# Nanobody design against a SulP family sulfate permease

The target is a SulP family sulfate permease from Pseudomonadota, possibly just one domain of it.

Target sequence: MISESAVAGFRKGGLSAERSEALALPHWNDEDWTQLFRFTTTRKIAAGDALIRRGEPDRTLYFVLQGGLEVITHSEDGLTMGRAALVGPGSALGELAFFDGGPRSASAWAVDDCQVAAMTPDLYSAFEHSAPSLARELLFALGRILAIRLRKSNKKFGV

Starting nanobody, numbered sequentially along the chain: QVQLVESGGGLVQAGGSLRLSCAASGRTDSIYIIGWFRQAPGKEREIVGAIYWSEGSAYYADSVRGRVTISRDYAQNTVYLQMNSLKPEDTAVYYCAAMLEIVPGRRRDEDIYNYWGQGTQVTVSS

Predicted complex (target, then binder):
Amino acid sequence: MISESAVAGFRKGGLSAERSEALALPHWNDEDWTQLFRFTTTRKIAAGDALIRRGEPDRTLYFVLQGGLEVITHSEDGLTMGRAALVGPGSALGELAFFDGGPRSASAWAVDDCQVAAMTPDLYSAFEHSAPSLARELLFALGRILAIRLRKSNKKFGV
Amino acid sequence: QVQLVESGGGLVQAGGSLRLSCAASGRTDSIYIIGWFRQAPGKEREIVGAIYWSEGSAYYADSVRGRVTISRDYAQNTVYLQMNSLKPEDTAVYYCAAMLEIVPGRRRDEDIYNYWGQGTQVTVSS
Repeated sequence: MISESAVAGFRKGGLSAERSEALALPHWNDEDWTQLFRFTTTRKIAAGDALIRRGEPDRTLYFVLQGGLEVITHSEDGLTMGRAALVGPGSALGELAFFDGGPRSASAWAVDDCQVAAMTPDLYSAFEHSAPSLARELLFALGRILAIRLRKSNKKFGV
Repeated sequence: QVQLVESGGGLVQAGGSLRLSCAASGRTDSIYIIGWFRQAPGKEREIVGAIYWSEGSAYYADSVRGRVTISRDYAQNTVYLQMNSLKPEDTAVYYCAAMLEIVPGRRRDEDIYNYWGQGTQVTVSS
């Protein structure tokens, strides 16, 4: 079960102006967040270890509670590493495979000791059944993250 | 080949601020990360923070988190280290370094940075 301090850390990270890709749900109260995290399992990842490996058939959605993860995307053809970005508390990872069911499109490596909340598709379905309005709002917020990330990807130069 | 030149070091009083610059030249389109390191007298060199060159996100070591900001001017091929609320223990030679080859999860390790500047001295008096 996720601790109150981990939830507070997630919400505090999401309020940072430096985290434009934060999961933005500003109208959610403490009970709303508690309901979401009830349908997750926590995981600890040691610095230097991978949370997500490109190509794996894993649809789990992760909410970053503590620490930072280096997300490494690949070029449009998938043959070379393209870009890396830091994702920290208050944001989510793995949304692409969560939505479309495809293999992981990027890798994510812990740069510090990290803690994440993991939501499988089955856990999402249980959350949706229990709190359909919150689930709908979560999906919209994840869509915002996807849109922001897509626009960053489309800023490549050259052909 | 990448060349890095630091500037902006100097003497500043405790509580003050200083902005360091790292001008990059050469194959700058090959740079993946620019890291800032420092070495205090008698100490090992340590990371201060790093910035992902093309994406612009930054990592900060715990010892300086909240007091420093790393930014870049992509058009000028320059990275800045803004340091605020300076303390005497921030006295060190500050270096910028470039990583061209991605080694995931190891941006704190100086051994994987390919190119280094000559350093700029920062002295914080009490």

All structures and binding effects described here are computed predictions; none has been measured.

## Trial 1

Problem: Does Y52K, in the binder's CDR2, leave predicted binding better or worse than that of the parent sequence (the best design so far, here the starting nanobody)?

Solution: Worse. An aromatic ring gives way to a flexible, positively charged chain. Neither version can be placed reliably on the target, so contacts cannot explain the difference. Y52 stays.

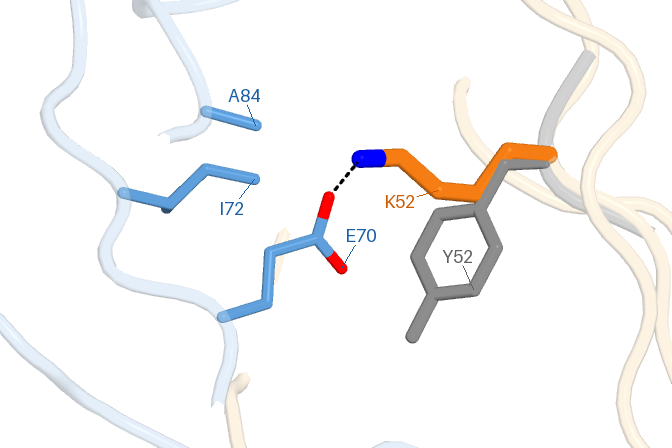
Y52K near target E70, I72 and A84, with the old binder laid onto the new pose, the old side chain gray, the new one orange and target residues blue. Each close-up shows one of several predicted models, with close polar atoms joined by dashes; some don't hold up in repeat predictions, and the text doesn't count them.

## Trial 2

Problem: Is there any predicted binding penalty from I31T in CDR1 together with S54E in CDR2?

Solution: None; it is a bonus. The previously uncertain pose becomes defined, although T31 has no lasting contact and E54 only grazes target K156. Charge attraction to that lysine may help, but the contacts explain little, and neither mutation can be credited alone. Both carry forward.

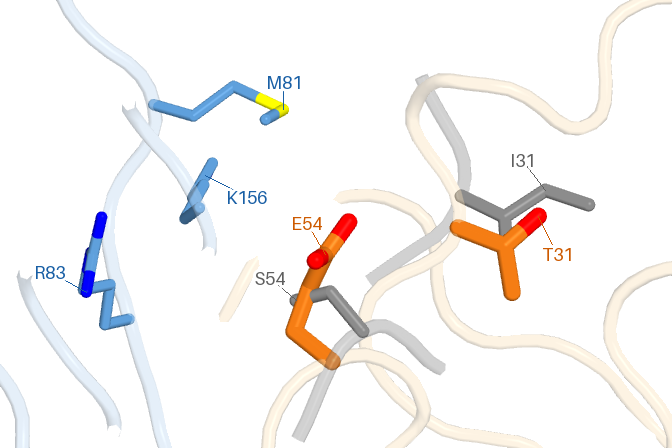
S54E and I31T, with target M81, R83 and K156.

## Trial 3

Problem: Would Y52R in CDR2, with G105V and R107K in CDR3, be a step backward?

Solution: Yes, predicted binding worsens greatly. In the parent sequence, all three positions engage target E70: Y52 by a hydrogen bond, G105 through its backbone and R107 by a salt bridge. Y52 also lies against target A84, A85 and L86. The variant has no dependable pose, perhaps because this cluster is disturbed, and is dropped.

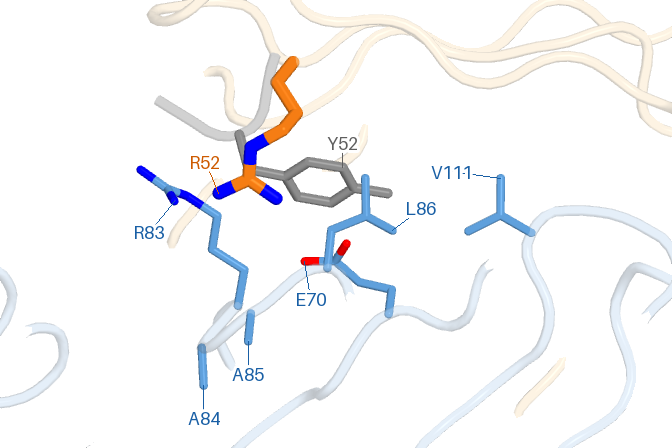
Y52R, with target E70, R83, A84, A85, L86 and V111.

## Trial 4

Problem: Is the variant with Y59G in CDR2 and G105S in CDR3 a stronger or weaker binder than the parent sequence?

Solution: Far weaker, by prediction, and its placement becomes uncertain. Y59 rests against target L86, V111 and D112 and hydrogen-bonds to D112, none of which a glycine is equipped to reproduce. Serine adds bulk where the G105 backbone meets target E70. Either could be responsible, and neither is kept.

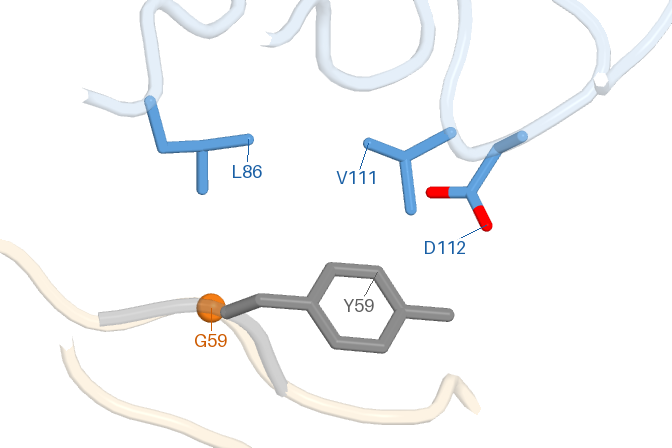
Y59G, with the variant laid onto the earlier design's pose beside target L86, V111 and D112.

## Trial 5

Problem: Should we worry that Y32F in CDR1, S57G in CDR2 and I102T in CDR3 might wreck binding?

Solution: Yes, binding is predicted to worsen sharply, leaving no clear pose. In the parent sequence, Y32 touches target G82, S57 hydrogen-bonds to the backbone of target L86, and I102 leans on target I72. The mutations remove the hydroxyls of Y32 and S57 and shrink a hydrophobic side chain. Their effects cannot be separated, and all are discarded.

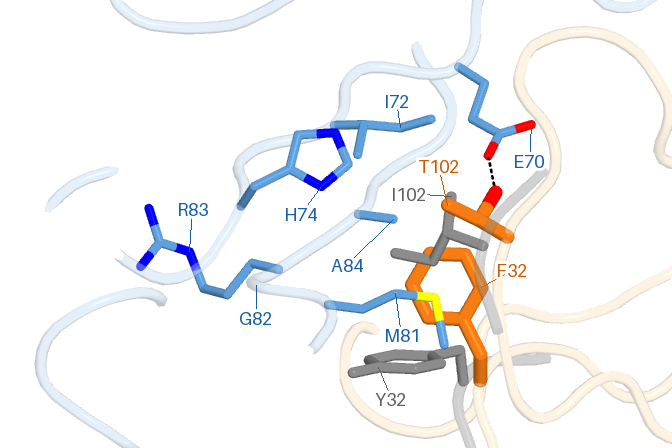
I102T and Y32F, with target E70, I72, H74, M81, G82, R83 and A84.

## Trial 6

Problem: Do I33V in CDR1, plus V103S and R107Y in CDR3, leave predicted binding better or worse?

Solution: Much worse, with no trustworthy pose. I33 and V103 only brush target E70, while R107 pairs with its charge and touches target V111. A rigid tyrosine may fit poorly there, or the smaller residues may support the loops less well. The parent sequence stands.

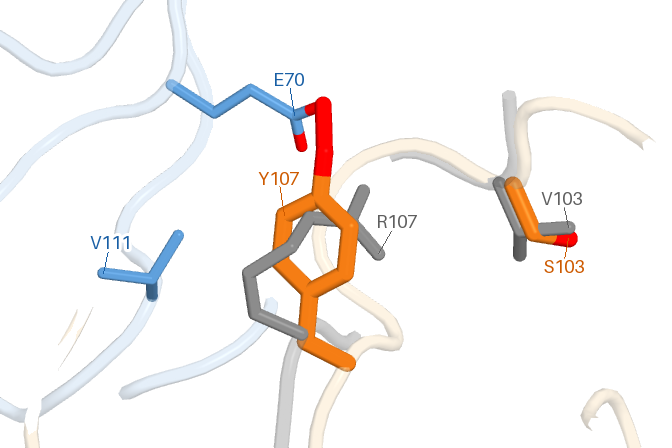
R107Y and V103S, with target E70 and V111.

## Trial 7

Problem: Is there any predicted binding penalty from R107V alone, in CDR3?

Solution: None; it is a large bonus. Valine gives up the salt bridge to target E70 but keeps the contact with target V111. A compact hydrophobic side chain plausibly suits that nonpolar neighbor, and the salt bridge may never have repaid the cost of immobilizing arginine and stripping away its water. R107V joins the parent sequence.

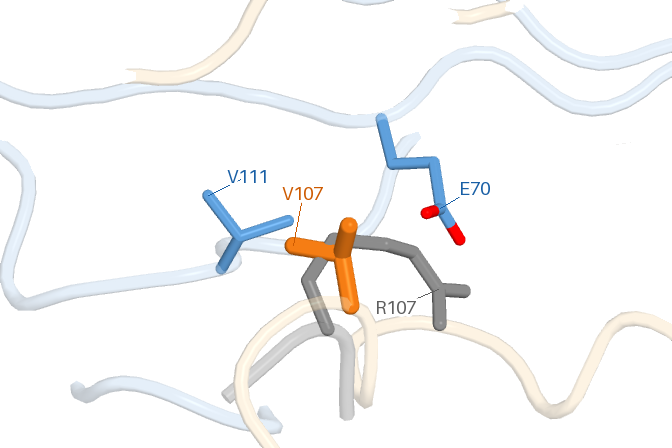
R107V, with target E70 and V111.

## Trial 8

Problem: Would S57P in CDR2 with I102R in CDR3 be a step backward?

Solution: Yes, predicted binding worsens. Proline still touches target L86 but loses the hydrogen bond to its backbone. R102 trades isoleucine's nonpolar contact with target A84 for a hydrogen bond to the backbone of target G82. Binder Y52 and E55 both slip off target A85, with E55 moving to A84. The new contacts apparently fail to offset the losses, so neither mutation is kept.

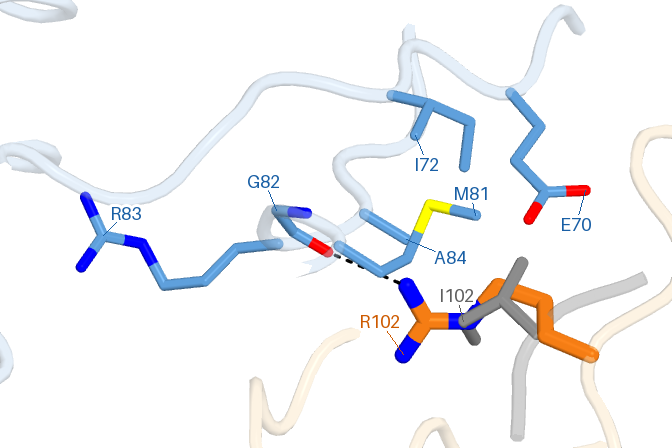
I102R, with target E70, I72, M81, G82, R83 and A84.

## Trial 9

Problem: Is the CDR3 variant L100V a stronger or weaker binder than the parent sequence?

Solution: Neither; it is predicted to be about on par. Neither leucine nor valine holds a contact with the target, so this modest trim probably goes unnoticed at the interface. The parent sequence keeps L100.

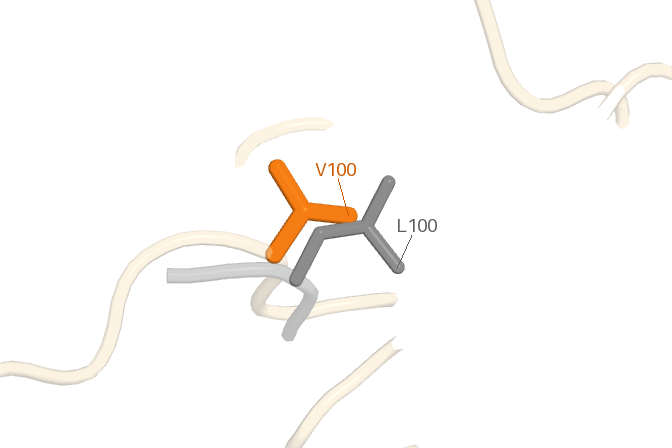
L100V, with no target residue close enough to be drawn.

## Trial 10

Problem: Should we worry that Y52R and E54L, both in CDR2, might wreck binding?

Solution: Yes, predicted binding falls steeply and the pose becomes unreliable. Y52R removes the ring lying across target E70, A84, A85 and L86, along with the hydroxyl bonded to E70. E54L removes a negative charge that just reaches target K156. The richer contacts make Y52R the likelier cause, though this pair cannot establish that. Both are dropped.

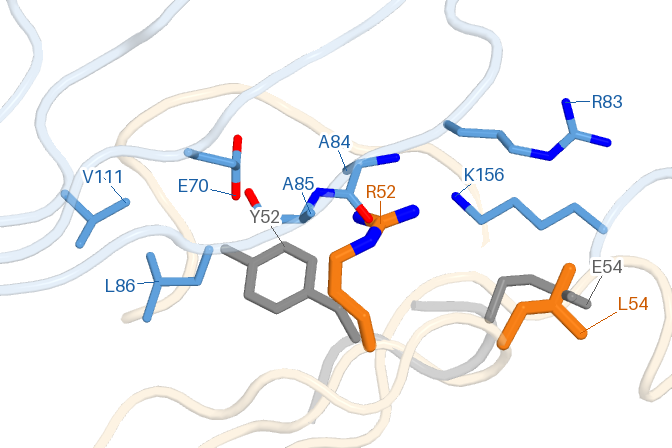
Y52R and E54L, with the variant laid onto the earlier design's pose beside target E70, R83, A84, A85, L86, V111 and K156.

## Trial 11

Problem: Do A58V in CDR2, plus I102Q and G105A in CDR3, leave predicted binding better or worse?

Solution: Worse. V58 skims target R19 as well as L86. Q102 leaves target A84 for M81 and a hydrogen bond to the G82 backbone. A105 keeps the backbone bond to target E70 and adds contact with W109 and V111. Binder Y32 gains target E70 and A84, while Y52 loses target A85.

Added contacts evidently need not mean a better fit. As in trial 8, a polar residue at 102 accompanies a decline, but is not tested alone. Nothing carries forward.

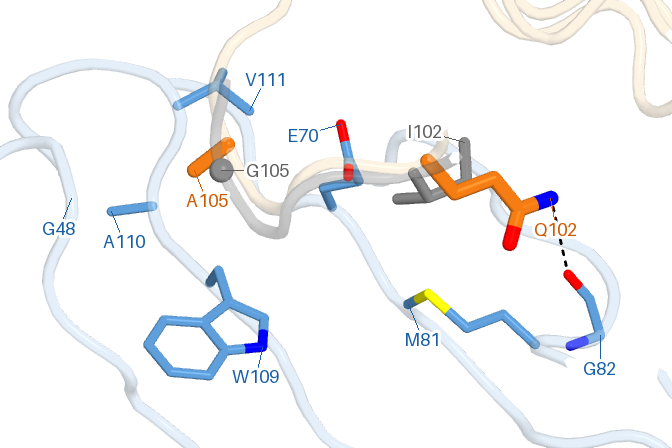
G105A and I102Q, with target G48, E70, M81, G82, W109, A110 and V111.

## Trial 12

Problem: Is there any predicted binding penalty from Y52R alone, in CDR2?

Solution: Yes, a large one. Arginine still lies along target A84, A85 and L86 and hydrogen-bonds to the A84 backbone, but it loses E70 despite their opposite charges. Binder I102 also leaves target A84, and binder D62 approaches the like-charged target D112.

With lysine also faring worse in trial 1, the inference is that this site prefers tyrosine's flat ring and well-placed hydroxyl to a flexible positive chain. Y52 stays.

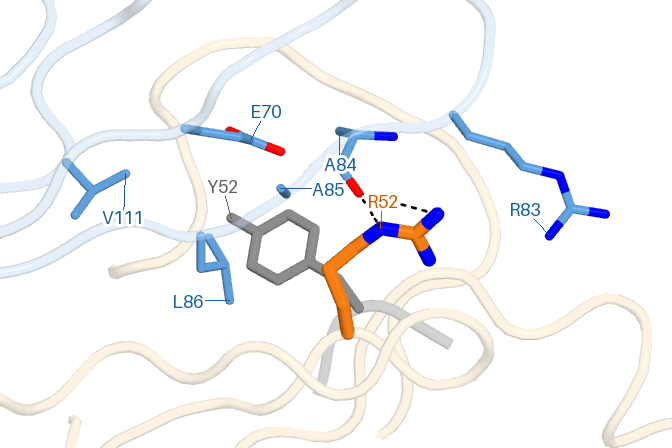
Y52R, with target E70, R83, A84, A85, L86 and V111.

## Trial 13

Problem: Would G105K, in CDR3, be a step backward?

Solution: Yes, predicted binding worsens. The backbone bond to target E70 survives, and lysine reaches target W109. However, binder P104 loses its own contact with W109, and binder D62 again nears target D112. A side chain here may crowd the loop or disfavor its shape, which would also fit the combinations containing valine, serine or alanine. G105 stays.

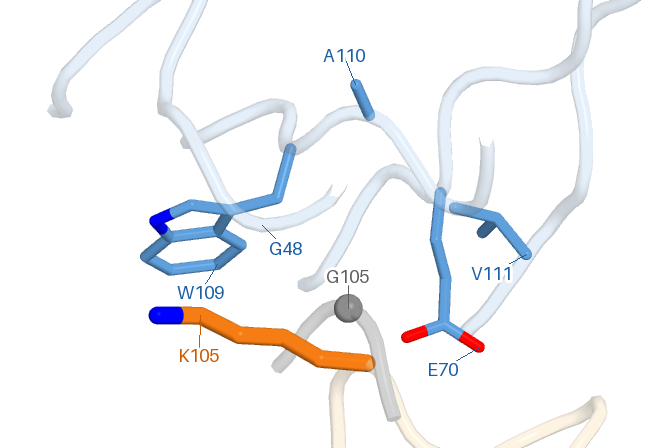
G105K, with target G48, E70, W109, A110 and V111.

## Trial 14

Problem: Is the variant with L100V, E110P and I112V, all in the binder's CDR3, stronger or weaker than the parent sequence?

Solution: Stronger, by prediction. None of these positions maintains contact with the target before or after, and binder I102 loses target A84, so contacts do not explain the gain. L100V alone made little difference, which points to the other mutations or to the combination. Proline might stiffen the loop helpfully, but that is conjecture. All three carry forward.

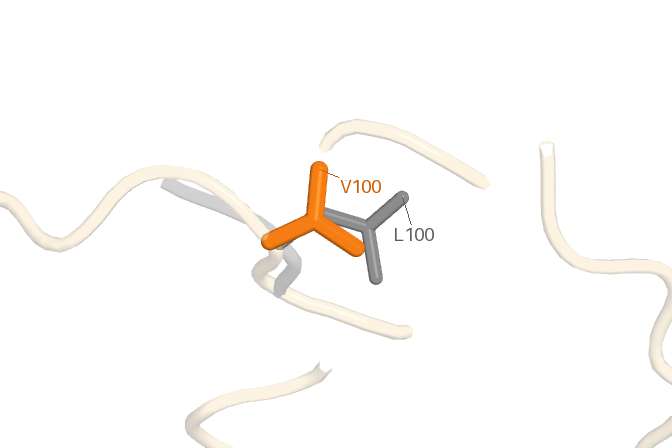
L100V, with no target residue close enough to be drawn.

## Trial 15

Problem: Should we worry that E55I in CDR2 and R108Y in CDR3 might wreck binding?

Solution: Yes, binding is predicted to worsen greatly, and the binder adopts a different pose. E55, although near the like-charged target E21, touches target A85 and forms a salt bridge with helical K152. I55 instead meets target G68, L86 and G88. R108 hydrogen-bonds to the backbone of target V111, whereas Y108 finds no stable partner. Losing either polar anchor could explain the shift, and neither mutation is kept.

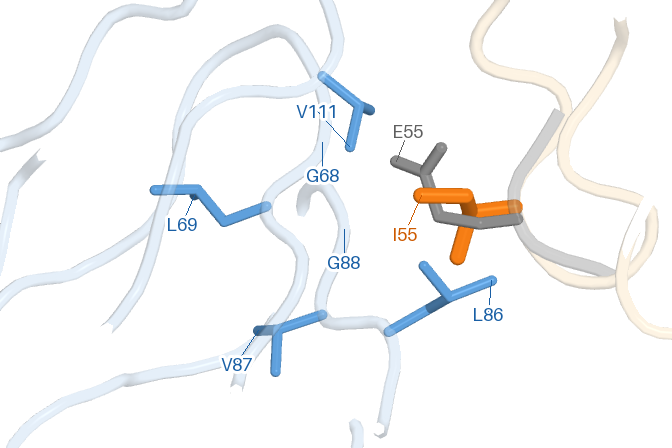
E55I, with the old binder laid onto the new pose beside target G68, L69, L86, V87, G88 and V111.

## What this target wants

The best design comes from trial 14 and carries I31T, S54E, L100V, R107V, E110P and I112V. It is predicted to bind far better than the start, with a confidently modelled interface.

Final sequence: QVQLVESGGGLVQAGGSLRLSCAASGRTDSTYIIGWFRQAPGKEREIVGAIYWEEGSAYYADSVRGRVTISRDYAQNTVYLQMNSLKPEDTAVYYCAAMVEIVPGRVRDPDVYNYWGQGTQVTVSS

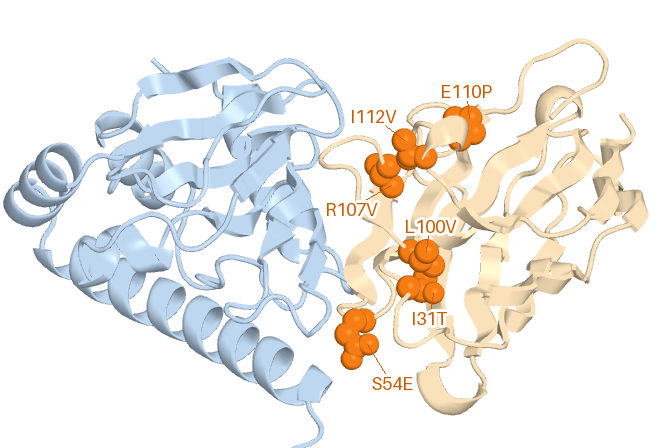
The final complex, with the target pale blue, the binder pale orange and side chains that differ from the start as orange spheres.

The predictions favor a binder that covers the target's strands around E70, I72, A84 to L86 and W109, plus the neighboring V111. The clearest preferences, each tested by single mutation, are tyrosine at binder 52 to bond with E70 and cover the strand, glycine at 105 with its backbone bonded to E70, and compact, hydrophobic valine at 107 against V111.

Other contacts look worth preserving, though none is tested alone. Binder I102 and P104 provide nonpolar surface against target I72, with P104 also on W109. Binder Y59 sets its ring on target L86 and V111, and Y32 sits against M81. Binder Y32, S57 and R108 hydrogen-bond to the target backbone at G82, L86 and V111, respectively. Binder E55 and framework R65 form salt bridges with target K152 and D112.

The predictions argue against long, positive side chains at binder 52, 105 and 107, however inviting target E70 looks, and more tentatively against polar replacements at 102. Near that glutamate, they favor close fit and well-placed hydrogen bonds over added charge.